# Fitting a helical minibinder to a K-box protein

A glycine, with no side chain to cover the helix beneath it, lay among the leucines and charged residues of this binding site. The target was a K-box domain-containing protein from flowering plants (Mesangiospermae), possibly just one domain of it, and the binder was an 81-residue minibinder. Every structure and binding effect described here came from prediction, not measurement.

Target sequence: MLFWQREAGSLRQQLHNVQEHHRQLLGQQLSGLDVKDLQNLENKLEMSLKNIRMKKDQLMIDQIQELNRKGSLMHRENIELYNKVNLAHQENTELRRKVYGHGVDEHPSSSTVRHSIQITENEDVHVNLELSQPQSVQRDKSETPSTG

Starting binder: MSEAEKRVLRRIAEILAEATSSGKFAKKFREKVEELIESDSSPSEAFDALLDLVEEYKESNDDDDDLIDYATDYILKVLSQ

A model of the two together, with the target as the first chain:
Amino acid sequence: MLFWQREAGSLRQQLHNVQEHHRQLLGQQLSGLDVKDLQNLENKLEMSLKNIRMKKDQLMIDQIQELNRKGSLMHRENIELYNKVNLAHQENTELRRKVYGHGVDEHPSSSTVRHSIQITENEDVHVNLELSQPQSVQRDKSETPSTG
Amino acid sequence: MSEAEKRVLRRIAEILAEATSSGKFAKKFREKVEELIESDSSPSEAFDALLDLVEEYKESNDDDDDLIDYATDYILKVLSQ
């Protein structure tokens, strides 16, 4: 293992040295060009600039496509969460209806009292438009959700 | 340095600046070439300095190497023709 790490390091250094020498030779070649060759080179470099802009545009398009994919995934997850919230609301509404009765219930359960207070009123009642919160400050304040 | 040489070096610096994702380095490439032109550098010295700045950029911005490498390779191919 250590031999291969040293060998890889040596090969990387050799590659760097060869590439550096190649760059030096091309820089020296630039100094030897006449005006006509420099003009041709300028024209080729203008084409290179166009190609770089096209490549940059493609990379940007790829990033937009990835963001769209992530957005679609989040949208689907939001739909799933929305459905779960709606189901939970439905279950809570049905539970409230069972707790308060419709006036035709009798009492089953006044009971319990509880720990309140579970109770008794099954009688008749409409129920009211709503009950005030138990006098005591029962569980009260709503908290702001900590997540978004 | 001749006007034709200056134009070639400015094109090289602009290609490299376009290939960076860093506005600070894009400015560095454009400023470096103007410094090298004003300092009476040879075209060879100016080209080498621009490529040294590419290596500095790559050490600072590894995740952007693909475009700057593509641009550098294309410049070298054009010079070798």
């Amino acid at each position: 293992m250590l031999f291969w790490q040293r060998e890889a390091g040596s090969l990387r250094q050799q590659l760097h040295n060869v590439q550096e020498h190649h760059r030096q030779l091309l820089g020296q070649q630039l100094s030897g060009l006449d005006v006509k060759d420099l003009q041709n080179l300028e024209n080729k470099l203008e084409m290179s600039l166009k190609n770089i802009r096209m490549k940059k545009d493609q990379l940007m398009i790829d990033q937009i496509q990835e963001l769209n994919r992530k957005g679609s995934l989040m949208h689907r997850e939001n739909i799933e969460l929305y459905n779960k919230v709606n189901l939970a609301h439905q279950e809570n509404t049905e539970l409230r209806r069972k707790v308060y009765g419709h006036g035709v219930d009798e009492h089953p359960s006044s009971s319990t009292v509880r720990h309140s207070i579970q109770i008794t009123e099954n009688e008749d009642v409409h129920v009211n438009l709503e009950l005030s919160q138990p006098q005591s400050v029962q569980r009260d304040k709503s908290e702001t959700p900590s997540t978004g | 340095m001749s006007e034709a040489e200056k134009r070639v070096l400015r094109r090289i610096a602009e290609i490299l600046a376009e290939a960076t994702s860093s506005g600070k380095f894009a400015k560095k490439f454009r400023e470096k070439v103007e410094e090298l032109i004003e300092s009476d550098s040879s075209p060879s010295e100016a080209f080498d300095a621009l490529l040294d700045l590419v290596e500095e950029y790559k050490e600072s911005n590894d995740d952007d190497d693909d475009l700057i490498d593509y641009a550098t390779d294309y410049i070298l191919k054009v010079l070798s023709q």

The glycine, target G27, lay against F47 in the binder's helix 3. Binder helix 1 followed target L38, L41, L45 and L49, while helix 4 reached target I52, K55 and L59. Each mutant was built on the running best and compared with it, and all swaps were in the binder.

## 1. R7N + Y74L + S80T

With R7N + Y74L + S80T, predicted affinity was about unchanged. N7 still touched target E42 but lacked arginine's salt bridge. L74 traded a hydrogen bond to target N51 for packing on target I52, and T80 settled against target L26. These gains may have offset the losses. The starting design remained the running best.

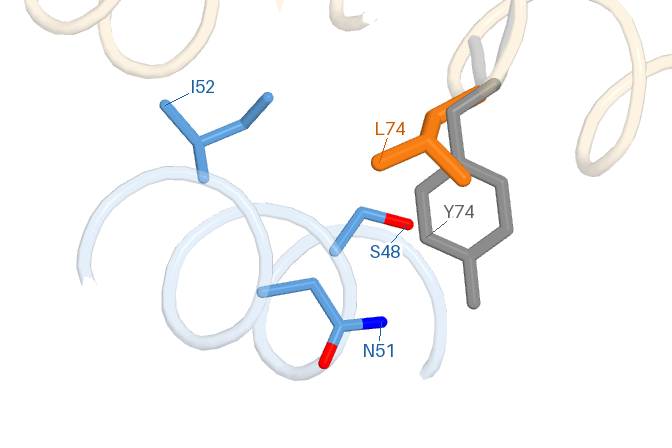
Y74L beside target S48, N51 and I52, with the old side chain gray, the new one orange and target residues blue. In every panel, a dashed line is a polar contact in that particular model; the text follows the consensus of the predictions, so the two can differ.

## 2. R11T + P43A + V78I

R11T + P43A + V78I was predicted to bind better and became the running best. T11 kept arginine's packing on target L45 and replaced its salt bridge to target E46 with a hydrogen bond. A43 held target L30 but left S31, while I78 held target K44 and L45 but left L41. Contacts alone did not explain the gain, and no swap could be credited individually.

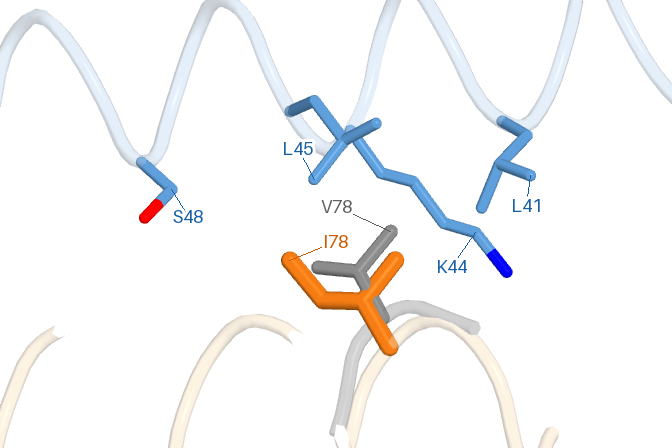
V78I near target L41, K44, L45 and S48.

## 3. D48L + E55D

Predicted affinity was higher with D48L + E55D, and both swaps were carried forward. Binder D48 had only grazed target R23 and Q24, whereas leucine packed against both, plausibly using the nonpolar stems of these long polar side chains. The shorter D55 kept the salt bridge to target R23. Binder F47 also gained target L30, although binder L76 lost target R23.

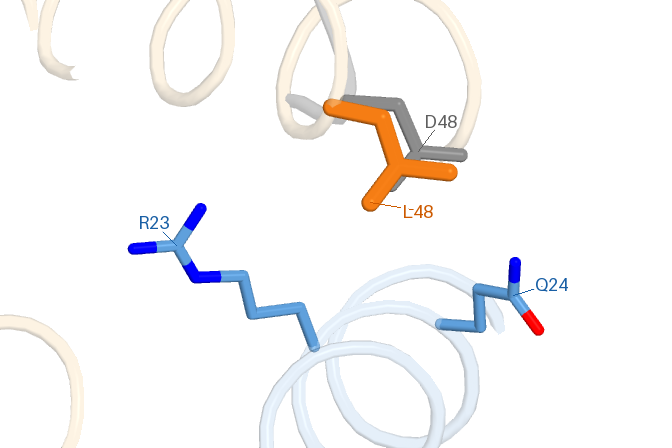
D48L next to target R23 and Q24.

## 4. F47M + L51M

The F47M + L51M mutant was predicted to bind worse and was dropped. F47 had spanned target L26, G27 and L30, but methionine reached only the glycine. M51 still met target R23, though binder L48 no longer did. A flat ring probably covered the opening over the glycine better than a flexible chain could.

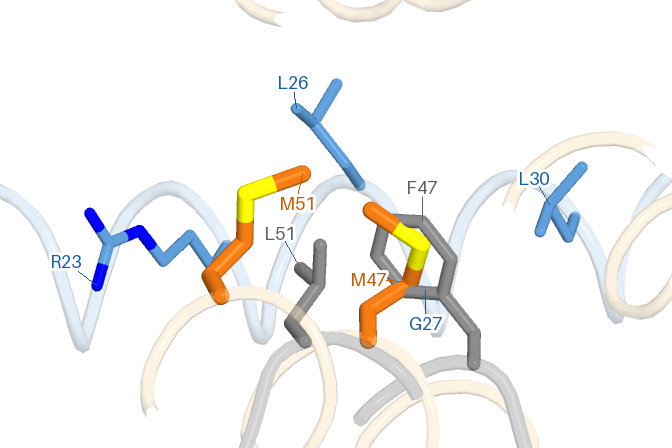
F47M + L51M with target R23, L26, G27 and L30.

## 5. E18S + S44G

E18S + S44G was predicted to be tolerated, leaving the running best in place. S18 gave up salt bridges to target R53 and K56, and G44 stopped packing on target G27. Their backbone hydrogen bonds, to target K56 and S31 respectively, survived, and binder T20 added another to target K56. Such bonds need no particular side chain, which may have cushioned the losses.

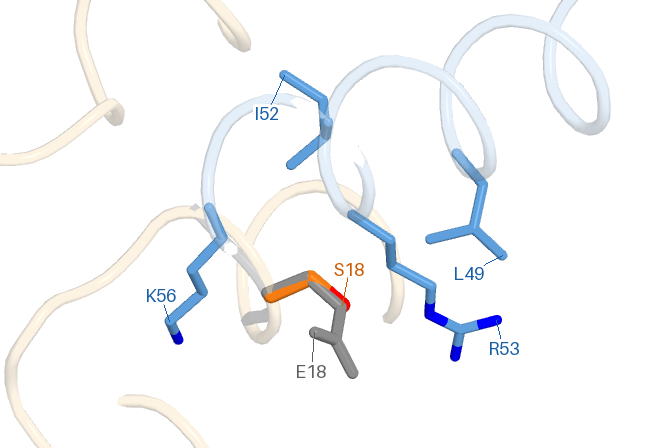
E18S near target L49, I52, R53 and K56.

## 6. T11L + L48E + L76K

Predicted binding held about level for T11L + L48E + L76K, which was not adopted. L11 lost the hydrogen bond to target E46 but extended its packing to target E42. E48 still packed on target Q24 and made a backbone hydrogen bond with target R23, while K76 stayed against target L26. Long charged side chains could apparently stand in for these two leucines.

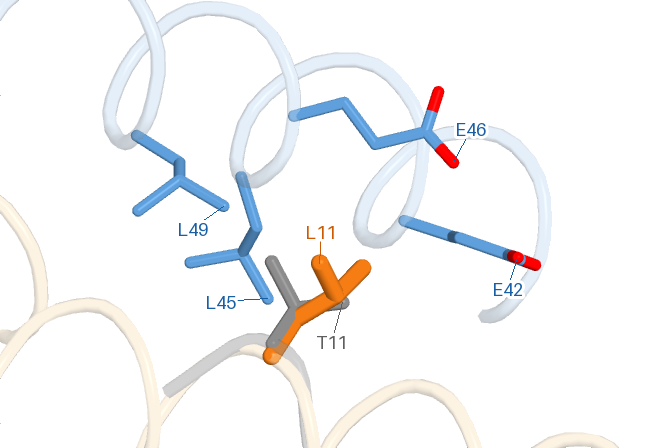
T11L among target E42, L45, E46 and L49.

## 7. A43G + D55F + Y74I

A43G + D55F + Y74I was predicted to be damaging and was discarded. F55 replaced the salt bridge to target R23 with packing. G43 and I74 scarcely reached their former partners, target L30 and S48. Binder S44 also lost its bond to target S31, and binder F47 left target G27. Glycine may have loosened helix 3, though the lost charge pair was another candidate.

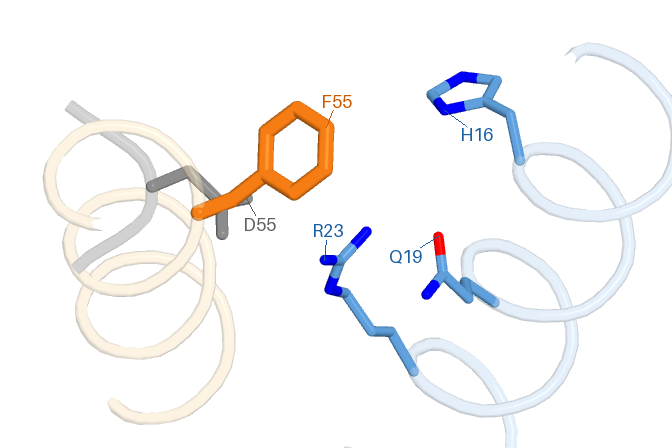
D55F beside target H16, Q19 and R23.

## 8. R7N + V8E + Y74F

For R7N + V8E + Y74F, predicted affinity was far lower, and the mutant was rejected. No reliable binding arrangement emerged, so its contacts were unknown. V8 had nestled against target L38, L41 and E42. Since R7N had been tolerated in mutant 1, suspicion fell on V8E, which would put a negative charge between two leucines and beside another acid.

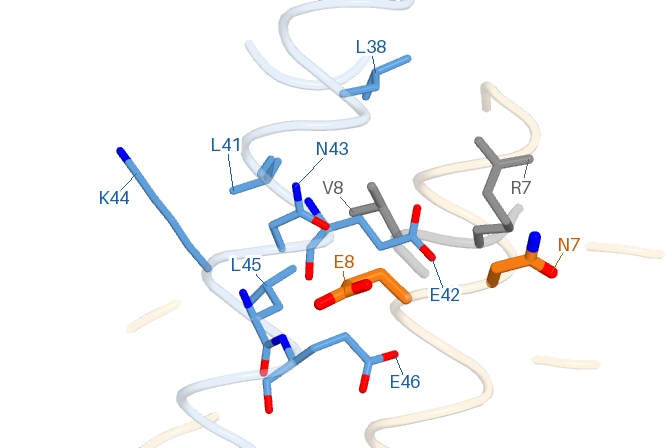
V8E and R7N, laid onto the earlier design's pose, with target L38, L41, E42 and L45.

## 9. S2A + Y70V + A71E

S2A + Y70V + A71E was predicted to bind about as well as the running best, which stayed. Position 2 lost only a glancing contact. V70 gave up target I52 and K55, and binder L67 also came away from the target. E71, however, kept target I52 and added a hydrogen bond to target S48, perhaps compensating.

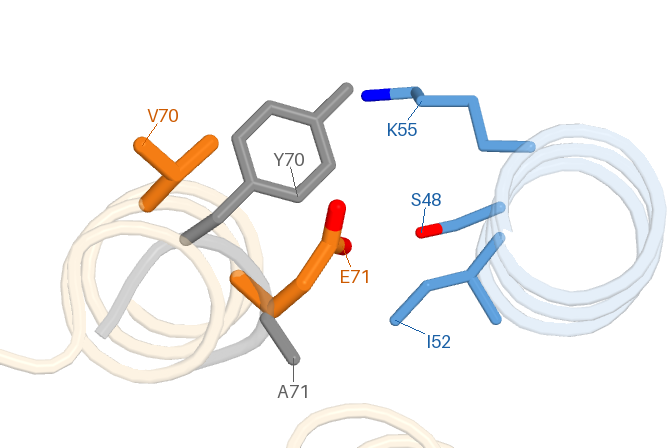
A71E and Y70V near target S48, I52 and K55.

## 10. E18S + L76E

E18S + L76E made little difference to predicted affinity and was not kept. Serine again lost both salt bridges while retaining the backbone bond to target K56. E76 preserved leucine's packing on target L26 and paired with target R23. Position 76 had now accepted either charge, suggesting a partly exposed location.

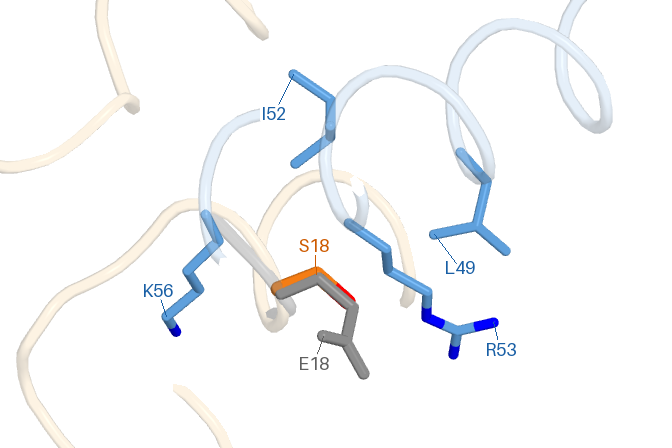
E18S alongside target L49, I52, R53 and K56.

## 11. E5Q + T11L + L51M

The swaps E5Q + T11L + L51M were predicted to be tolerated, without displacing the running best. Q5 stayed on target L38, L11 again spread to target E42, and M51 stayed on target R23. Seeing L51M accepted here pointed to F47M as the likelier problem in mutant 4.

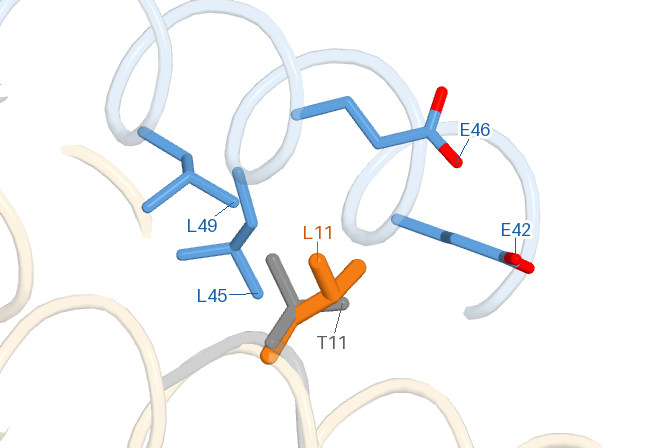
T11L facing target E42, L45, E46 and L49.

## 12. D65V + Y74A

Predicted affinity scarcely moved with D65V + Y74A, so the running best stood. V65 lost the loop's hydrogen bond to target Q63, and A74 only brushed target S48, where tyrosine had packed. Neither that bond nor the large ring appeared essential.

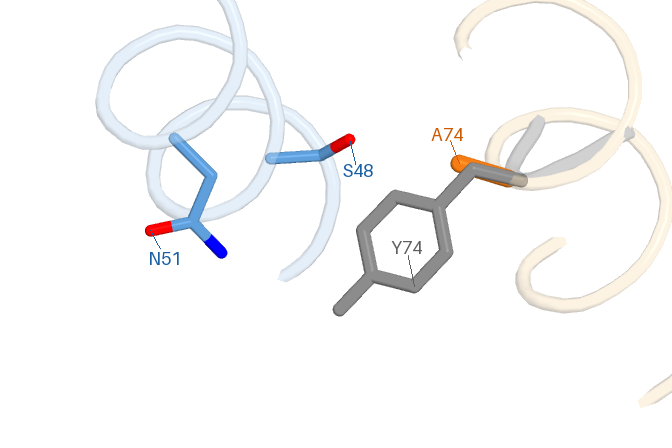
Y74A near target S48 and N51.

## 13. E5N + V8L + S44L

E5N + V8L + S44L was predicted to bind far worse and was set aside. The mutant could not be placed on the target with confidence. Previously, E5 and V8 had shared target L38, and S44 had sat close against target G27 and S31. Leucine may have been too bulky at position 8, position 44 or both.

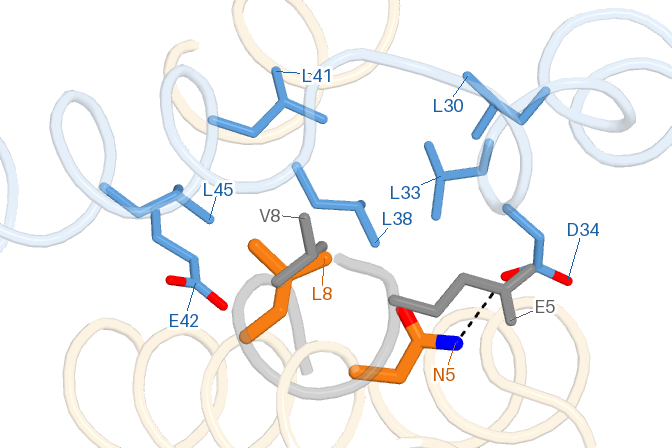
V8L and E5N with target L30, L38, L41, E42 and L45.

## 14. Y70H + L76W + I78E

With Y70H + L76W + I78E, predicted binding was similar, and nothing was carried forward. H70 kept target K55 but lost I52. W76 stretched beyond target L26 to H22 and R23, and E78 packed on target K44 and L45 as isoleucine had. The wider contact at position 76 brought no net benefit in this combination.

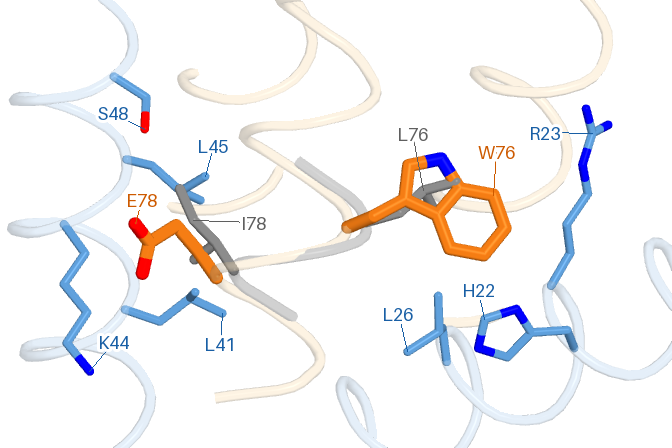
I78E and L76W with target H22, R23, L26, K44 and L45.

## 15. A43Q + L76Y

A43Q + L76Y was predicted to be neutral and did not replace the running best. Q43 kept alanine's contact with target L30. Y76 retained target L26, added target H22 and hydrogen-bonded to target R23. Once more, a ring at position 76 reached further without an overall gain.

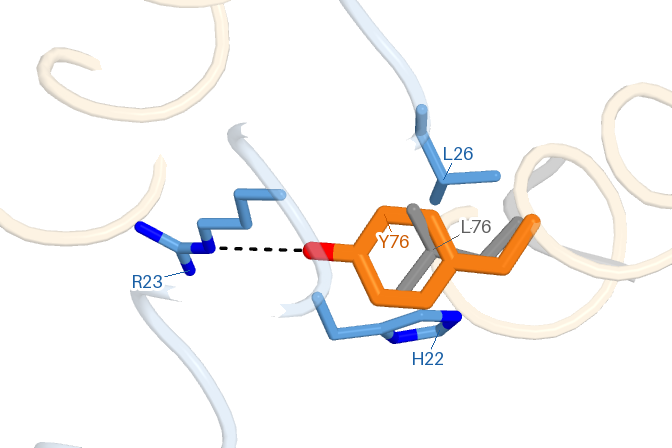
L76Y beside target H22, R23 and L26.

## 16. A43M + L67K

Predicted affinity was lower for A43M + L67K, which was dropped. M43 still met target L30, but K67 lost leucine's packing on target K55, K56 and L59. Binder Y70 and A71 lost their contacts too. Mutant 9 had tolerated similar losses, so the added positive charge, perhaps repelled by the two target lysines, was a plausible cause.

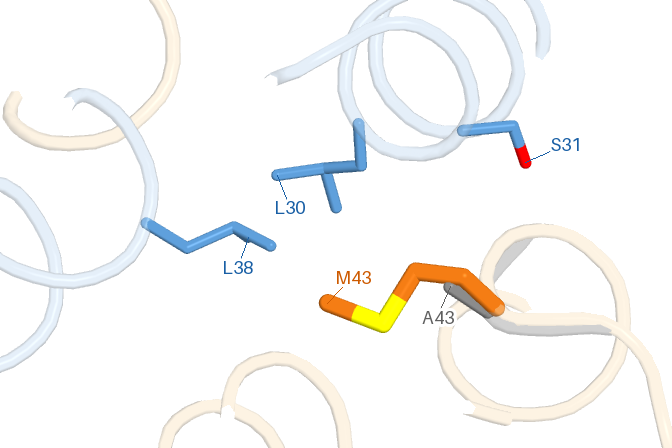
A43M near target L30, S31 and L38.

## 17. E18R + I75R

E18R + I75R was predicted to be severely damaging and was rejected. No dependable bound structure was obtained. Arginine at position 18 would face target R53 and K56, inviting repulsion that the tolerated serine avoided. I75 had only skimmed target L45, so arginine there may instead have disturbed the binder's own core.

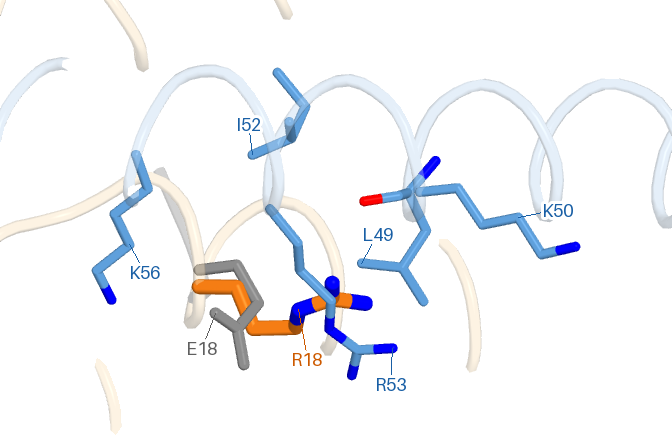
E18R, laid onto the earlier design's pose, near target L49, I52, R53 and K56.

## 18. I12L + I78A + L79Y

The I12L + I78A + L79Y mutant was predicted to bind worse and was not retained. L12 still met target L45, and A78 still met target K44 and L45. Y79 kept target L26 and L41 but exchanged a backbone hydrogen bond to target Q29 for packing. Binder F47 lost target L30 and binder L76 lost target L26, suggesting that the larger ring may have displaced its neighbors.

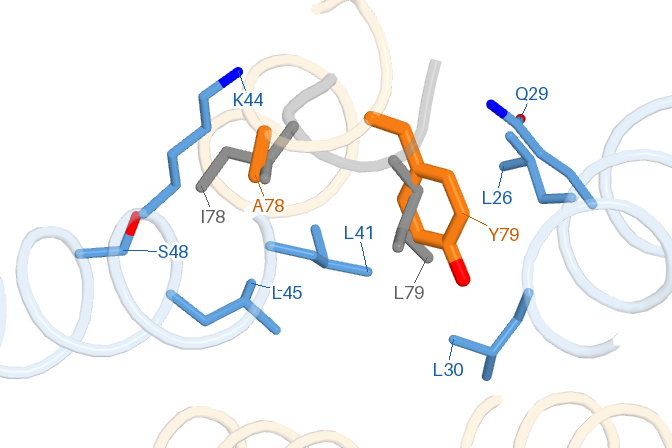
L79Y and I78A with target L26, Q29, L41, K44 and L45.

## 19. V8Y + E14V + E18Y

Predicted affinity was much lower with V8Y + E14V + E18Y, and the swaps were discarded. Y8 added target L30 and L45 to valine's contacts, but binder L79 lost target L41, possibly through crowding. V14 left the target, and Y18 packed on target I52, R53 and K56 without glutamate's salt bridges. Target R53 thus lost both acidic partners, which may have mattered more than losing one.

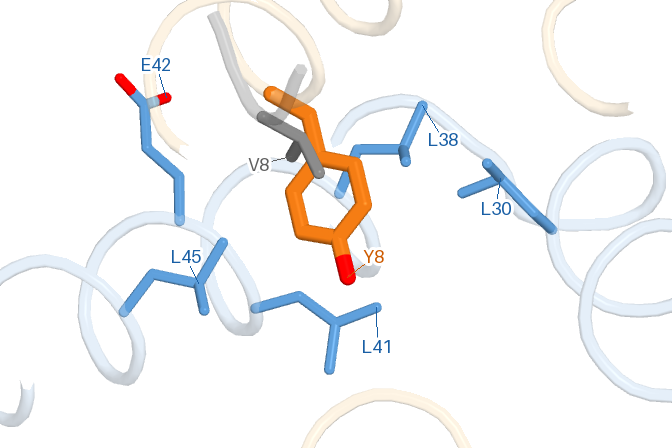
V8Y among target L30, L38, L41, E42 and L45.

## What this target wants from a binder

The best design overall was mutant 3, which carried R11T + P43A + D48L + E55D + V78I. It was predicted to bind better than the start, with a confidently modelled interface.

Final binder: MSEAEKRVLRTIAEILAEATSSGKFAKKFREKVEELIESDSSASEAFLALLDLVDEYKESNDDDDDLIDYATDYILKILSQ

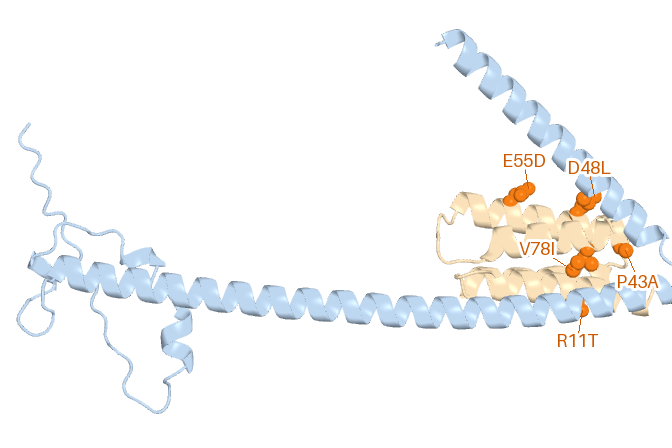
The final complex, with the target pale blue, the binder pale orange and side chains that differ from the start as orange spheres.

Because swaps always came in groups, preferences at single positions remained inferences. The predictions favored a nonpolar center of modest side chains: binder V8, I12, I15 and L79 against the target's leucines, with the ring of F47 over target G27. Around it they favored acidic binder residues, with D55 by target R23 and E14 and E18 by target R53, although serine could replace E18. Binder L48 and L67 suited the stems of long polar target residues, and position 44 was best left small. Binder positions 11, 74 and 76 accepted varied side chains.

The predictions argued against charge or extra bulk at binder position 8, positive charge at 18, 67 or 75, and probably glycine at 43 or a large ring at 79. Touching more of the target did not by itself raise predicted affinity.